# Reshaping a minibinder for a bacterial tetratricopeptide repeat protein

The target is a bacterial tetratricopeptide repeat protein.

Target sequence: MHIWTLTNWKKYYNLEEKSHRTGLRLKFDTDVDPEVRRAIKEFCKWLRREYFFPIRVPIYVKTLYKIKAMDGELVYGTFFGPFERNVEPYIRISTGHYYDTVQKNGKDNALGCYLVTIAHELTHYFQWINDIKLTRIGYERQATAYSGYIIDEYKETREHP

Starting binder sequence: GKAEFDKILEEAIQELEPLAQKGNKEAMELIRQLLSIASDPDDGDDLSVDDDAEKLYGYLKRFDDEEVKEILEEAIEELESQ

Predicted structure:
């Protein structure tokens, strides 16, 4: 079963009570490249139409080359989920490597990178909200697999990112 | 400048995340404030940023963690130097 559609989160939330915020939210640093901004906005518009986000999850799109994760590792994206499920999580992704990636791999691949990263981190959101129990490596393997799956679905709706 | 401030923010967030993960609501709110300072103001639920340095001074009084305090003081100095 597609883990982005699981409903285990219902044990934490009753949506009819309106006790908390829901939905996928974007927050861009001021200087994020306009094409990166466009591609991410269009992808997340599609995501909101296709999937439900039971507790609000903002994605902070940063101009940094890499993000420093909680364990100190430098990464292109990270998901932060508090142990308490009624506290809003967040995602951070970096975009500072955009122009390097365009030169190396072309614009479409560079833009696609950010969409893959977003899908990867949102898979961690769904792992977190649905109490999916895996090994540490298992969480990452699942997130990699779903990032590919989600991007393949999105590609069927358009000719480029 | 902005690049130095962004680096300071990343250090602060790394120090705050273990506290926020365990349910420290003030750490969680401070993370959101720090991330909001860098963000475009067109977000619908942005916090007020009338004086970013004054907000961070408020958080200095709320935390006992010396590493968080040092990072916040560095962030404040960077904001005030601009």
């Amino acid at each position: 079963m597609h883990i982005w559609t699981l409903t285990n989160w219902k044990k934490y939330y009753n949506l009819e009570e309106k006790s908390h915020r829901t939905g996928l939210r974007l927050k861009f640093d001021t200087d994020v490249d306009p094409e990166v901004r466009r591609a991410i906005k269009e992808f997340c518009k599609w995501l909101r139409r296709e999937y439900f986000f039971p507790i609000r999850v903002p994605i902070y799109v940063k101009t940094l080359y890499k993000i420093k994760a909680m364990d100190g590792e430098l990464v292109y994206g990270t998901f932060f989920g508090p142990f308490e499920r009624n506290v809003e999580p967040y995602i951070r992704i970096s975009t500072g490597h955009y122009y390097d990636t365009v030169q190396k791999n072309g614009k479409d691949n560079a833009l696609g990178c950010y969409l893959v990263t977003i899908a990867h981190e949102l898979t961690h959101y769904f792992q977190w909200i649905n109490d999916i129990k895996l090994t540490r490596i298992g969480y990452e393997r699942q997130a990699t697999a779903y990032s590919g799956y989600i991007i393949d679905e999105y590609k069927e709706t358009r000719e480029h990112p | 400048g902005k690049a130095e401030f962004d680096k300071i923010l990343e250090e602060a967030i790394q120090e705050l995340e273990p506290l926020a993960q365990k349910g420290n609501k003030e750490a969680m709110e401070l993370i959101r404030q720090l991330l909001s300072i860098a963000s475009d103001p067109d977000d619908g639920d942005d916090l007020s940023v009338d004086d970013d340095a004054e907000k961070l001074y408020g958080y200095l009084k709320r935390f006992d963690d010396e590493e968080v305090k040092e990072i916040l003081e560095e962030a404040i100095e960077e904001l005030e130097s601009q």

Every structure and binding effect described here is a prediction, and none has been measured.

## S36N and D51N

Are S36N, in the binder's second helix, and D51N, in a loop, predicted to harm or help the complex?

Result: They help, and this variant becomes the parent, the best design so far and the base for further replacements. Binder S36 has no lasting contact with the target, whereas N36 hydrogen-bonds to target K27 and Y60, perhaps because its amide reaches farther. Position 51 has no steady partner in either form, though its share of the gain cannot be separated out.

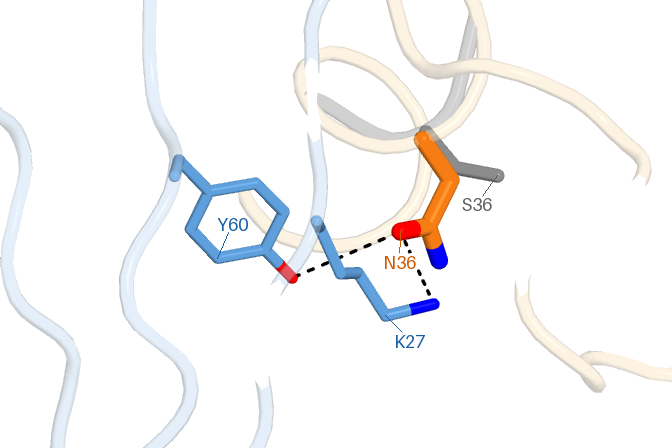
S36N is shown with the old side chain in gray, the new one in orange and target K27 and Y60 in blue. Each close-up shows one of several predicted models, with close polar atoms joined by dashes; the description keeps to bonds found in a majority of the models.

## N36S and S39D

What are N36S and the nearby loop replacement S39D likely to do to binding?

Result: Likely diminish it greatly, so the parent stays. No reliable bound arrangement emerges. In the parent, N36 bonds to target K27 and Y60, while S39 grazes a patch that includes target D29. Lost hydrogen bonds or repulsion between aspartates could be responsible.

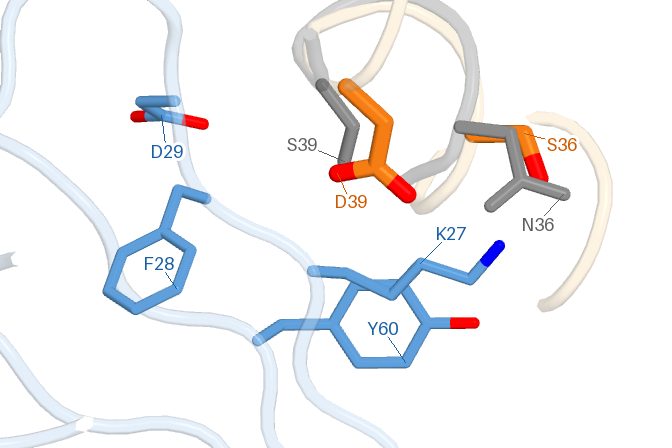
S39D and N36S are shown with target K27, F28, D29 and Y60.

## E17V and Q21I

With E17V and Q21I in its first helix, is the binder predicted to bind more tightly than the parent?

Result: No; predicted binding is far weaker, and both are discarded. The variant cannot be placed with confidence. In the parent, both residues rest against target M70 and F80. Binder E17 also hydrogen-bonds to target Y90 and forms a salt bridge with target R92, neither of which a valine side chain can do.

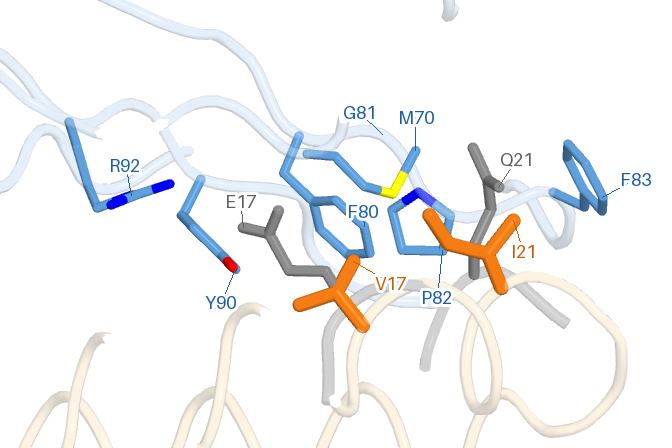
E17V and Q21I are overlaid on the parent's pose, with target M70, F80, F83, Y90 and R92.

## K2G and Q21A

Should we expect K2G and Q21A, both in the first helix, to be harmful or helpful?

Result: Harmful, and the parent is retained. Glycine gives up binder K2's salt bridge to target D29 and hydrogen bond to target T63. Binder A21 still touches target M70 and F80, but loses the packing and backbone hydrogen bond with target F83. Either loss may matter, and new contacts elsewhere apparently do not compensate.

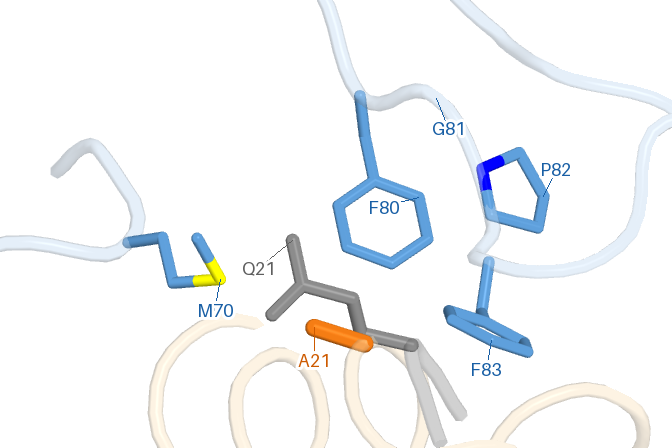
Q21A is shown with target M70, F80 and F83.

## S39D

What is the loop replacement S39D likely to do to binding on its own?

Result: Likely weaken it severely, so it is dropped. The model finds no dependable complex even with binder N36 present, so S39D alone could account for the earlier pair's result. A plausible reason is that a larger, negative side chain fits poorly beside target D29.

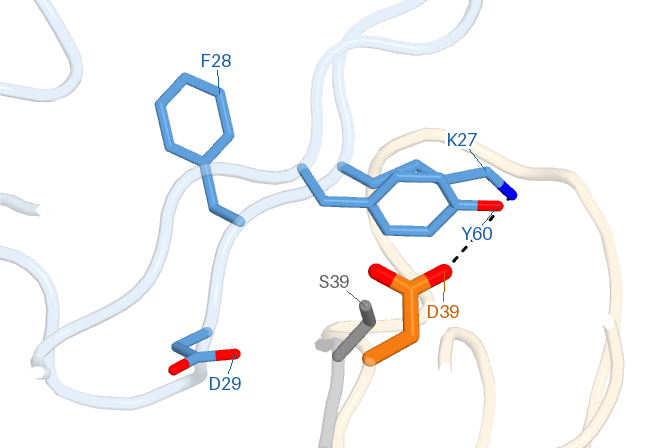
S39D is shown with target K27, F28, D29 and Y60.

## A20F and M28Q

Do A20F in the first helix and M28Q in the second tighten predicted binding?

Result: No; it is expected to be much weaker, and neither is kept. The variant's placement is uncertain. In the parent, A20 lies against target F80, and M28 against target F80, V87 and Y90. Phenylalanine may crowd this hydrophobic patch, and glutamine may be too polar for it.

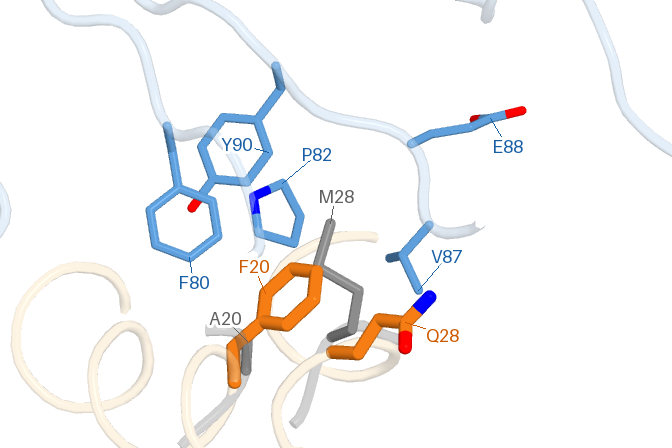
A20F and M28Q are shown with target F80, V87 and Y90.

## L35P and N36S

Are L35P and N36S, neighbors in the second helix, harmful or helpful to the modelled complex?

Result: Very harmful, and the parent stands. No convincing docked structure is found. Binder L35 normally sits against target Y60, Y90 and R92. Proline probably disrupts both that packing and the helix, although the loss of binder N36's hydrogen bonds may contribute.

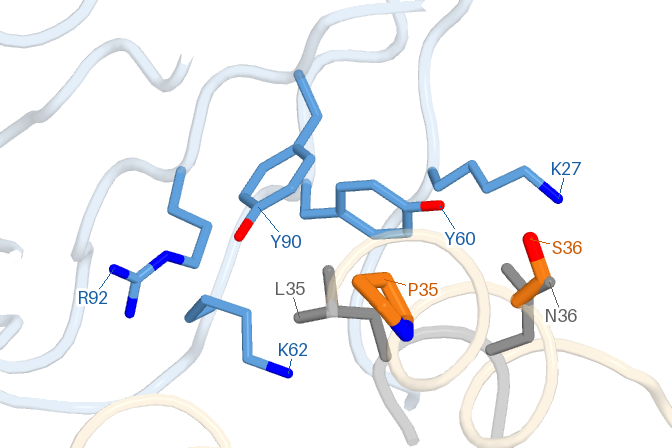
L35P and N36S are overlaid on the parent's pose, with target K27, Y60, Y90 and R92.

## Q33V

What is Q33V, in the second helix, likely to do to binding?

Result: Likely enhance it, and this variant is the new parent. Neither side chain steadily touches the target, so direct contacts do not explain the gain. The effect may pass through the binder's loop, where D45 now meets target L26, and D46 gains a backbone hydrogen bond to target K27 and a salt bridge to target R56.

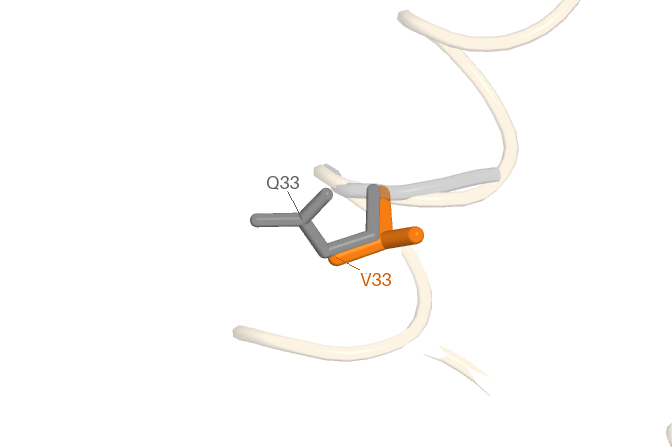
Q33V is shown, with no target residue near enough to draw.

## E17G and R32P

Is a variant with E17G in the first helix and R32P in the second expected to bind more tightly than the parent?

Result: No; computed binding is far weaker, and both are set aside. There is no trustworthy complex to inspect. Glycine removes the side chain that links target Y90 and R92. Binder R32 only brushes target V87 and E88, but proline there could distort the helix.

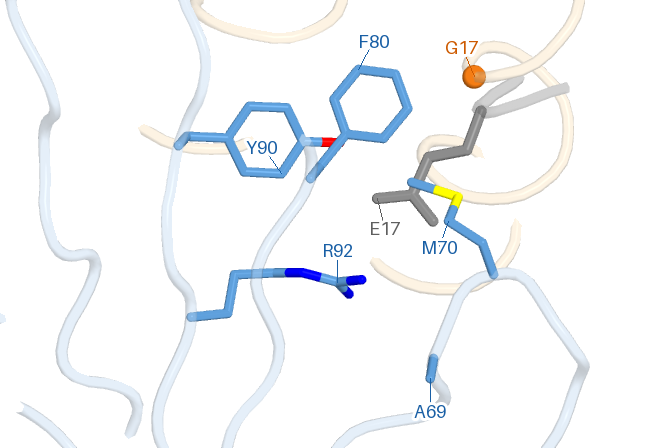
E17G is shown with target M70, F80, Y90 and R92.

## L35Y and N36I

Are the second-helix replacements L35Y and N36I predicted to harm or help?

Result: Neither; they are roughly neutral, and the parent stays. Binder Y35 keeps contact with target Y60 and R92, trades target Y90 for K62, and adds a hydrogen bond to that arginine. Binder I36 loses the bonds to target K27 and Y60. Gains and losses may cancel, or each may be small.

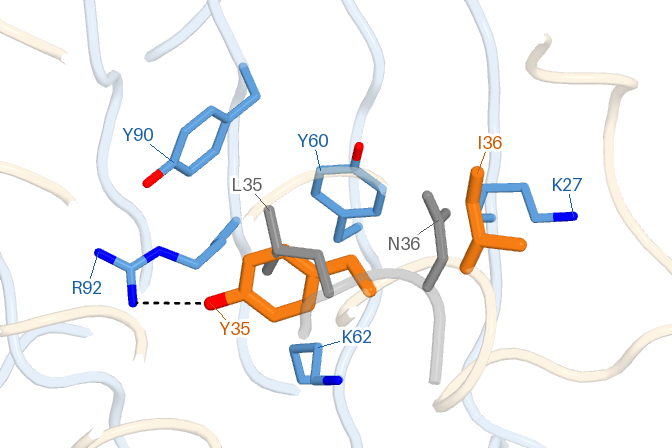
L35Y and N36I are shown with target K27, Y60, K62, Y90 and R92.

## A53P and S81A

What are A53P in the third helix and S81A in the fourth likely to do to binding?

Result: Likely enhance it, and both pass into the new parent. Neither position has a steady target contact before or after. In the binder's loop, S39 settles against target K27 and L47 against target R25 and K27, while some other contacts lapse. Proline near the start of its helix might steady the preceding loop, but it is not tested alone.

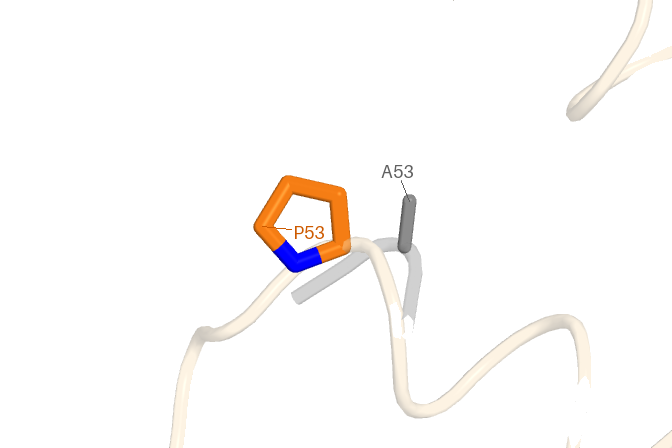
A53P is shown, with no target residue near enough to draw.

## E17R and L60F

With E17R in the first helix and L60F in the third, is the binder predicted to hold the target more tightly?

Result: No; predicted binding falls sharply, and the pair is dropped. The binder's position becomes uncertain. Arginine puts a positive charge where glutamate pairs with target R92, so repulsion is plausible. Binder L60 has no steady target contact, though a larger ring there could disturb the fold.

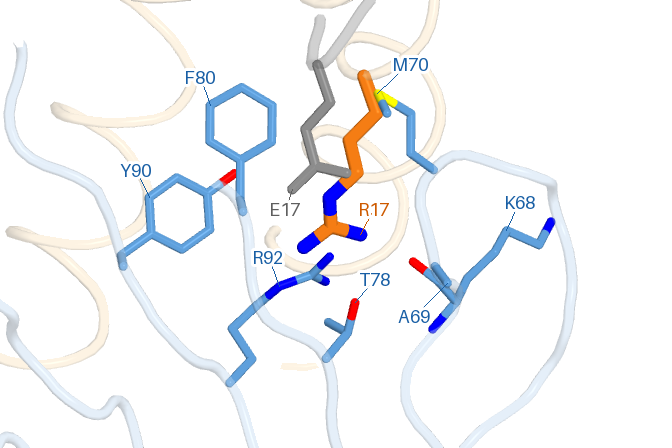
E17R is overlaid on the parent's pose, with target M70, F80, Y90 and R92.

## K2Y and E17Y

Are K2Y and E17Y, both in the first helix, harmful or helpful to the computed complex?

Result: Very harmful, so neither is kept. Binder Y17 still lies against target M70 and F80, but loses the bond to target Y90 and offers target R92 a hydrogen bond in place of a salt bridge. Binder Q21 also loses its backbone bond to target F83. Since binder K2 only skims the target in this parent, position 17 is the likelier cause.

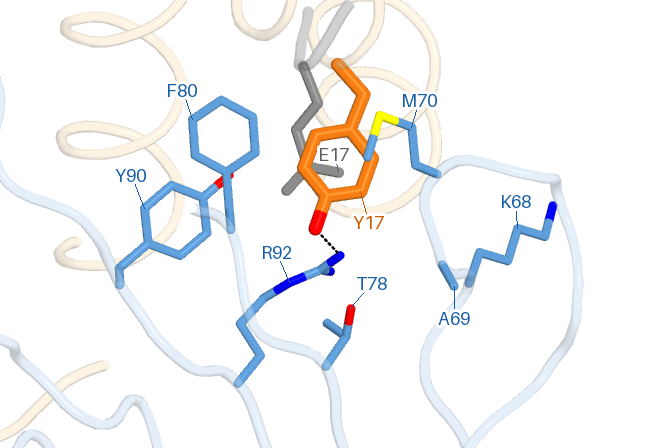
E17Y is shown with target A69, M70, F80, Y90 and R92.

## E11D and E17M

What are the first-helix replacements E11D and E17M likely to do to binding?

Result: Likely diminish it greatly, leaving the parent in place. Binder D11 gains a salt bridge to target K68. Binder M17 preserves the packing against target M70 and F80 but loses the polar links to target Y90 and R92. Packing alone seems insufficient here, which fits every variant at position 17, although each carries a second replacement.

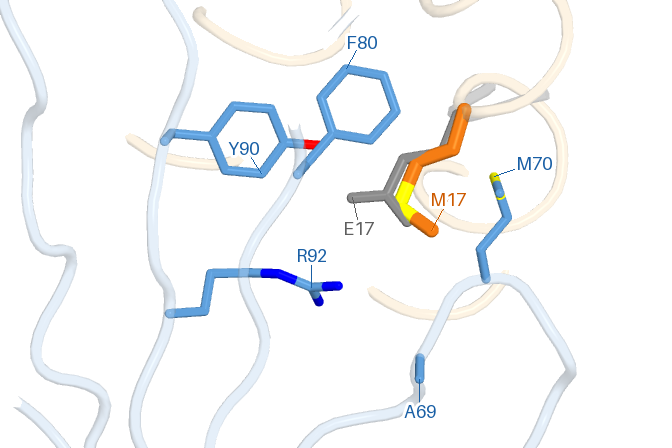
E17M is shown with target M70, F80, Y90 and R92.

## D40Q and G44M

Do the loop replacements D40Q and G44M give tighter predicted binding than the parent?

Result: No; modelled binding is much weaker, and both are discarded. Binder Q40 keeps the backbone bond to target F28 but loses the contact with target T30 and the salt bridge to target R37. Binder G44 lightly touches target L26 and F28, whereas M44 finds no steady partner. The loop may need the charge, glycine's flexibility, or both.

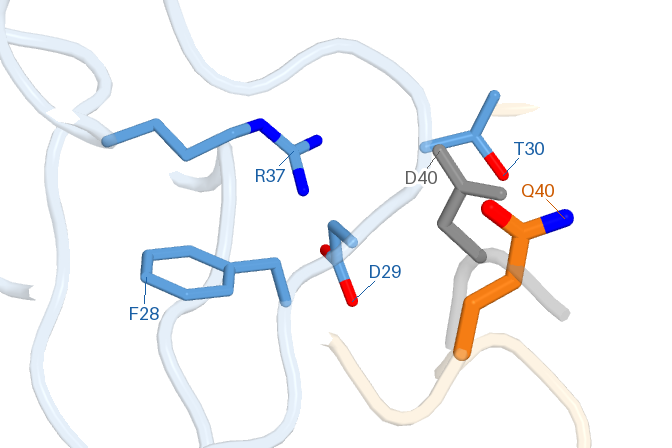
D40Q is shown with target F28, D29, T30 and R37.

## L9A

Is L9A, in the first helix, expected to harm or help the complex?

Result: Neither; it is roughly neutral and is not carried forward. Neither leucine nor alanine steadily engages the target. Contacts elsewhere shift both ways: binder D46 gains a salt bridge to target R25, for example, while binder L47 loses its packing there.

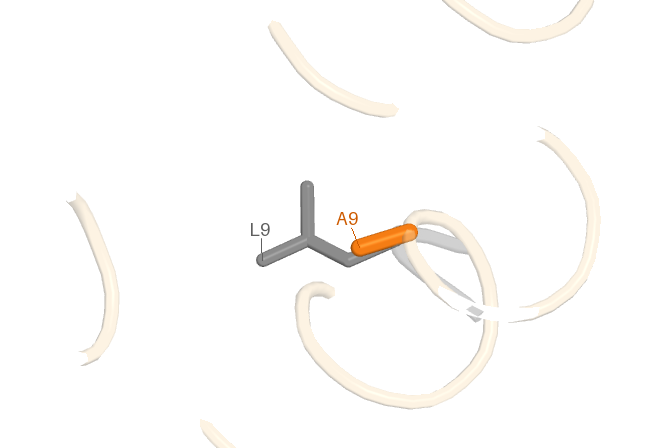
L9A is shown, with no target residue near enough to draw.

## D45V

What is the loop replacement D45V likely to do to binding?

Result: Likely weaken it severely, so the aspartate stays. Binder D45 rests against target R25, hydrogen-bonds to the backbone of target L26 through both its backbone and its side chain, and forms a salt bridge with target R48. Valine retains none of this, suggesting that the carboxylate anchors this stretch of loop.

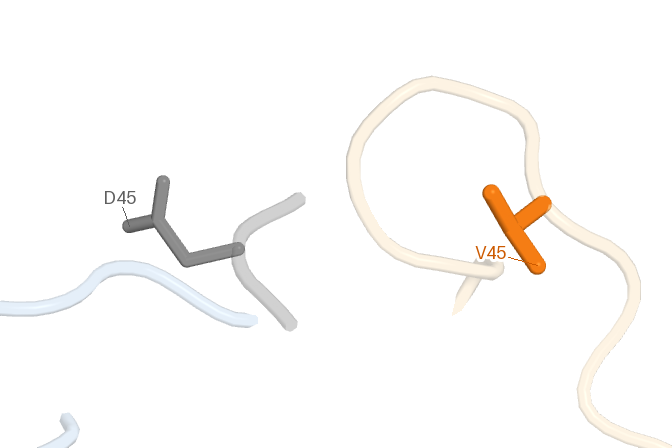
D45V is shown with the parent overlaid on the variant's pose and no target residue near enough to draw.

## M28L and N36S

With M28L and N36S in the second helix, is the variant predicted to bind more tightly than the parent?

Result: No, predicted binding is essentially unchanged, and the parent remains. Binder L28 keeps contact with target Y90 but leaves target F80 and V87, while binder S36 lacks the hydrogen bond to target Y60. That bond appears dispensable here, which points toward proline as the main problem in the earlier L35P and N36S variant.

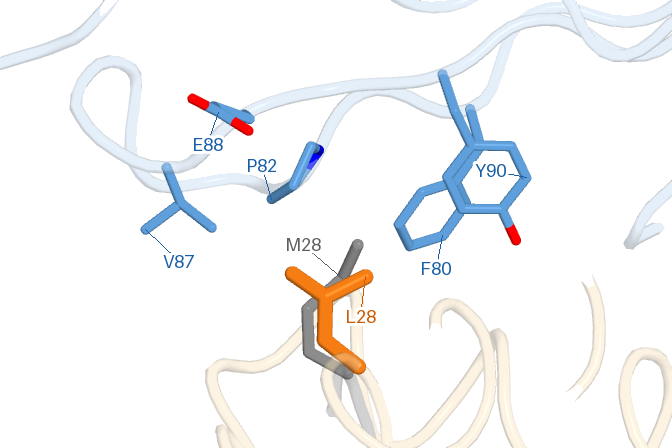
M28L is shown with target F80, V87 and Y90.

## The final design and what the target wants

The best design carries Q33V, S36N, D51N, A53P and S81A, and is predicted with a confident interface to bind far better than the start.

Final sequence: GKAEFDKILEEAIQELEPLAQKGNKEAMELIRVLLNIASDPDDGDDLSVDNDPEKLYGYLKRFDDEEVKEILEEAIEELEAQ

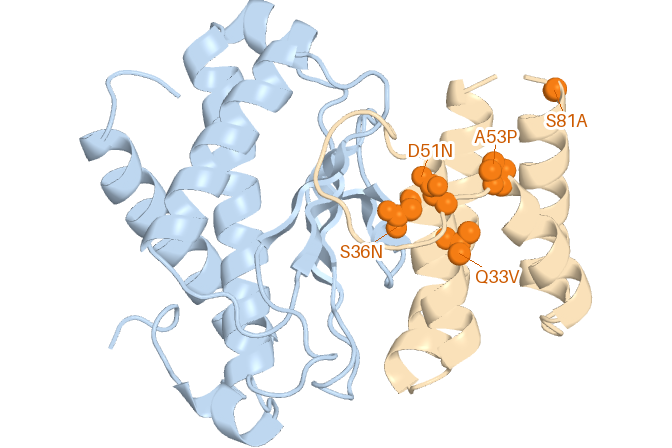
The whole final complex is shown with the target in pale blue, the binder in pale orange and the side chains that differ from the start as orange spheres.

On the binder's helices, the predictions favor glutamate at 17 to engage target Y90 and R92. Around it, they favor keeping a small residue at 20, glutamine at 21 and hydrophobic side chains at 28 and 35, which together cover target Y60, M70, F80, F83 and Y90. Leucine at 28 and tyrosine at 35 appear tolerated, and asparagine at 36 may help without being essential.

In the binder's loop, they favor serine at 39, aspartate at 45 facing target R48, and probably aspartate at 40 facing target R37, with glycine at 44. They disfavor aspartate beside target D29, the removal of these acidic anchors or of E17, and apparently proline within the second helix. Positions away from the interface also deserve attention, since among the retained replacements only S36N makes a steady contact with the target.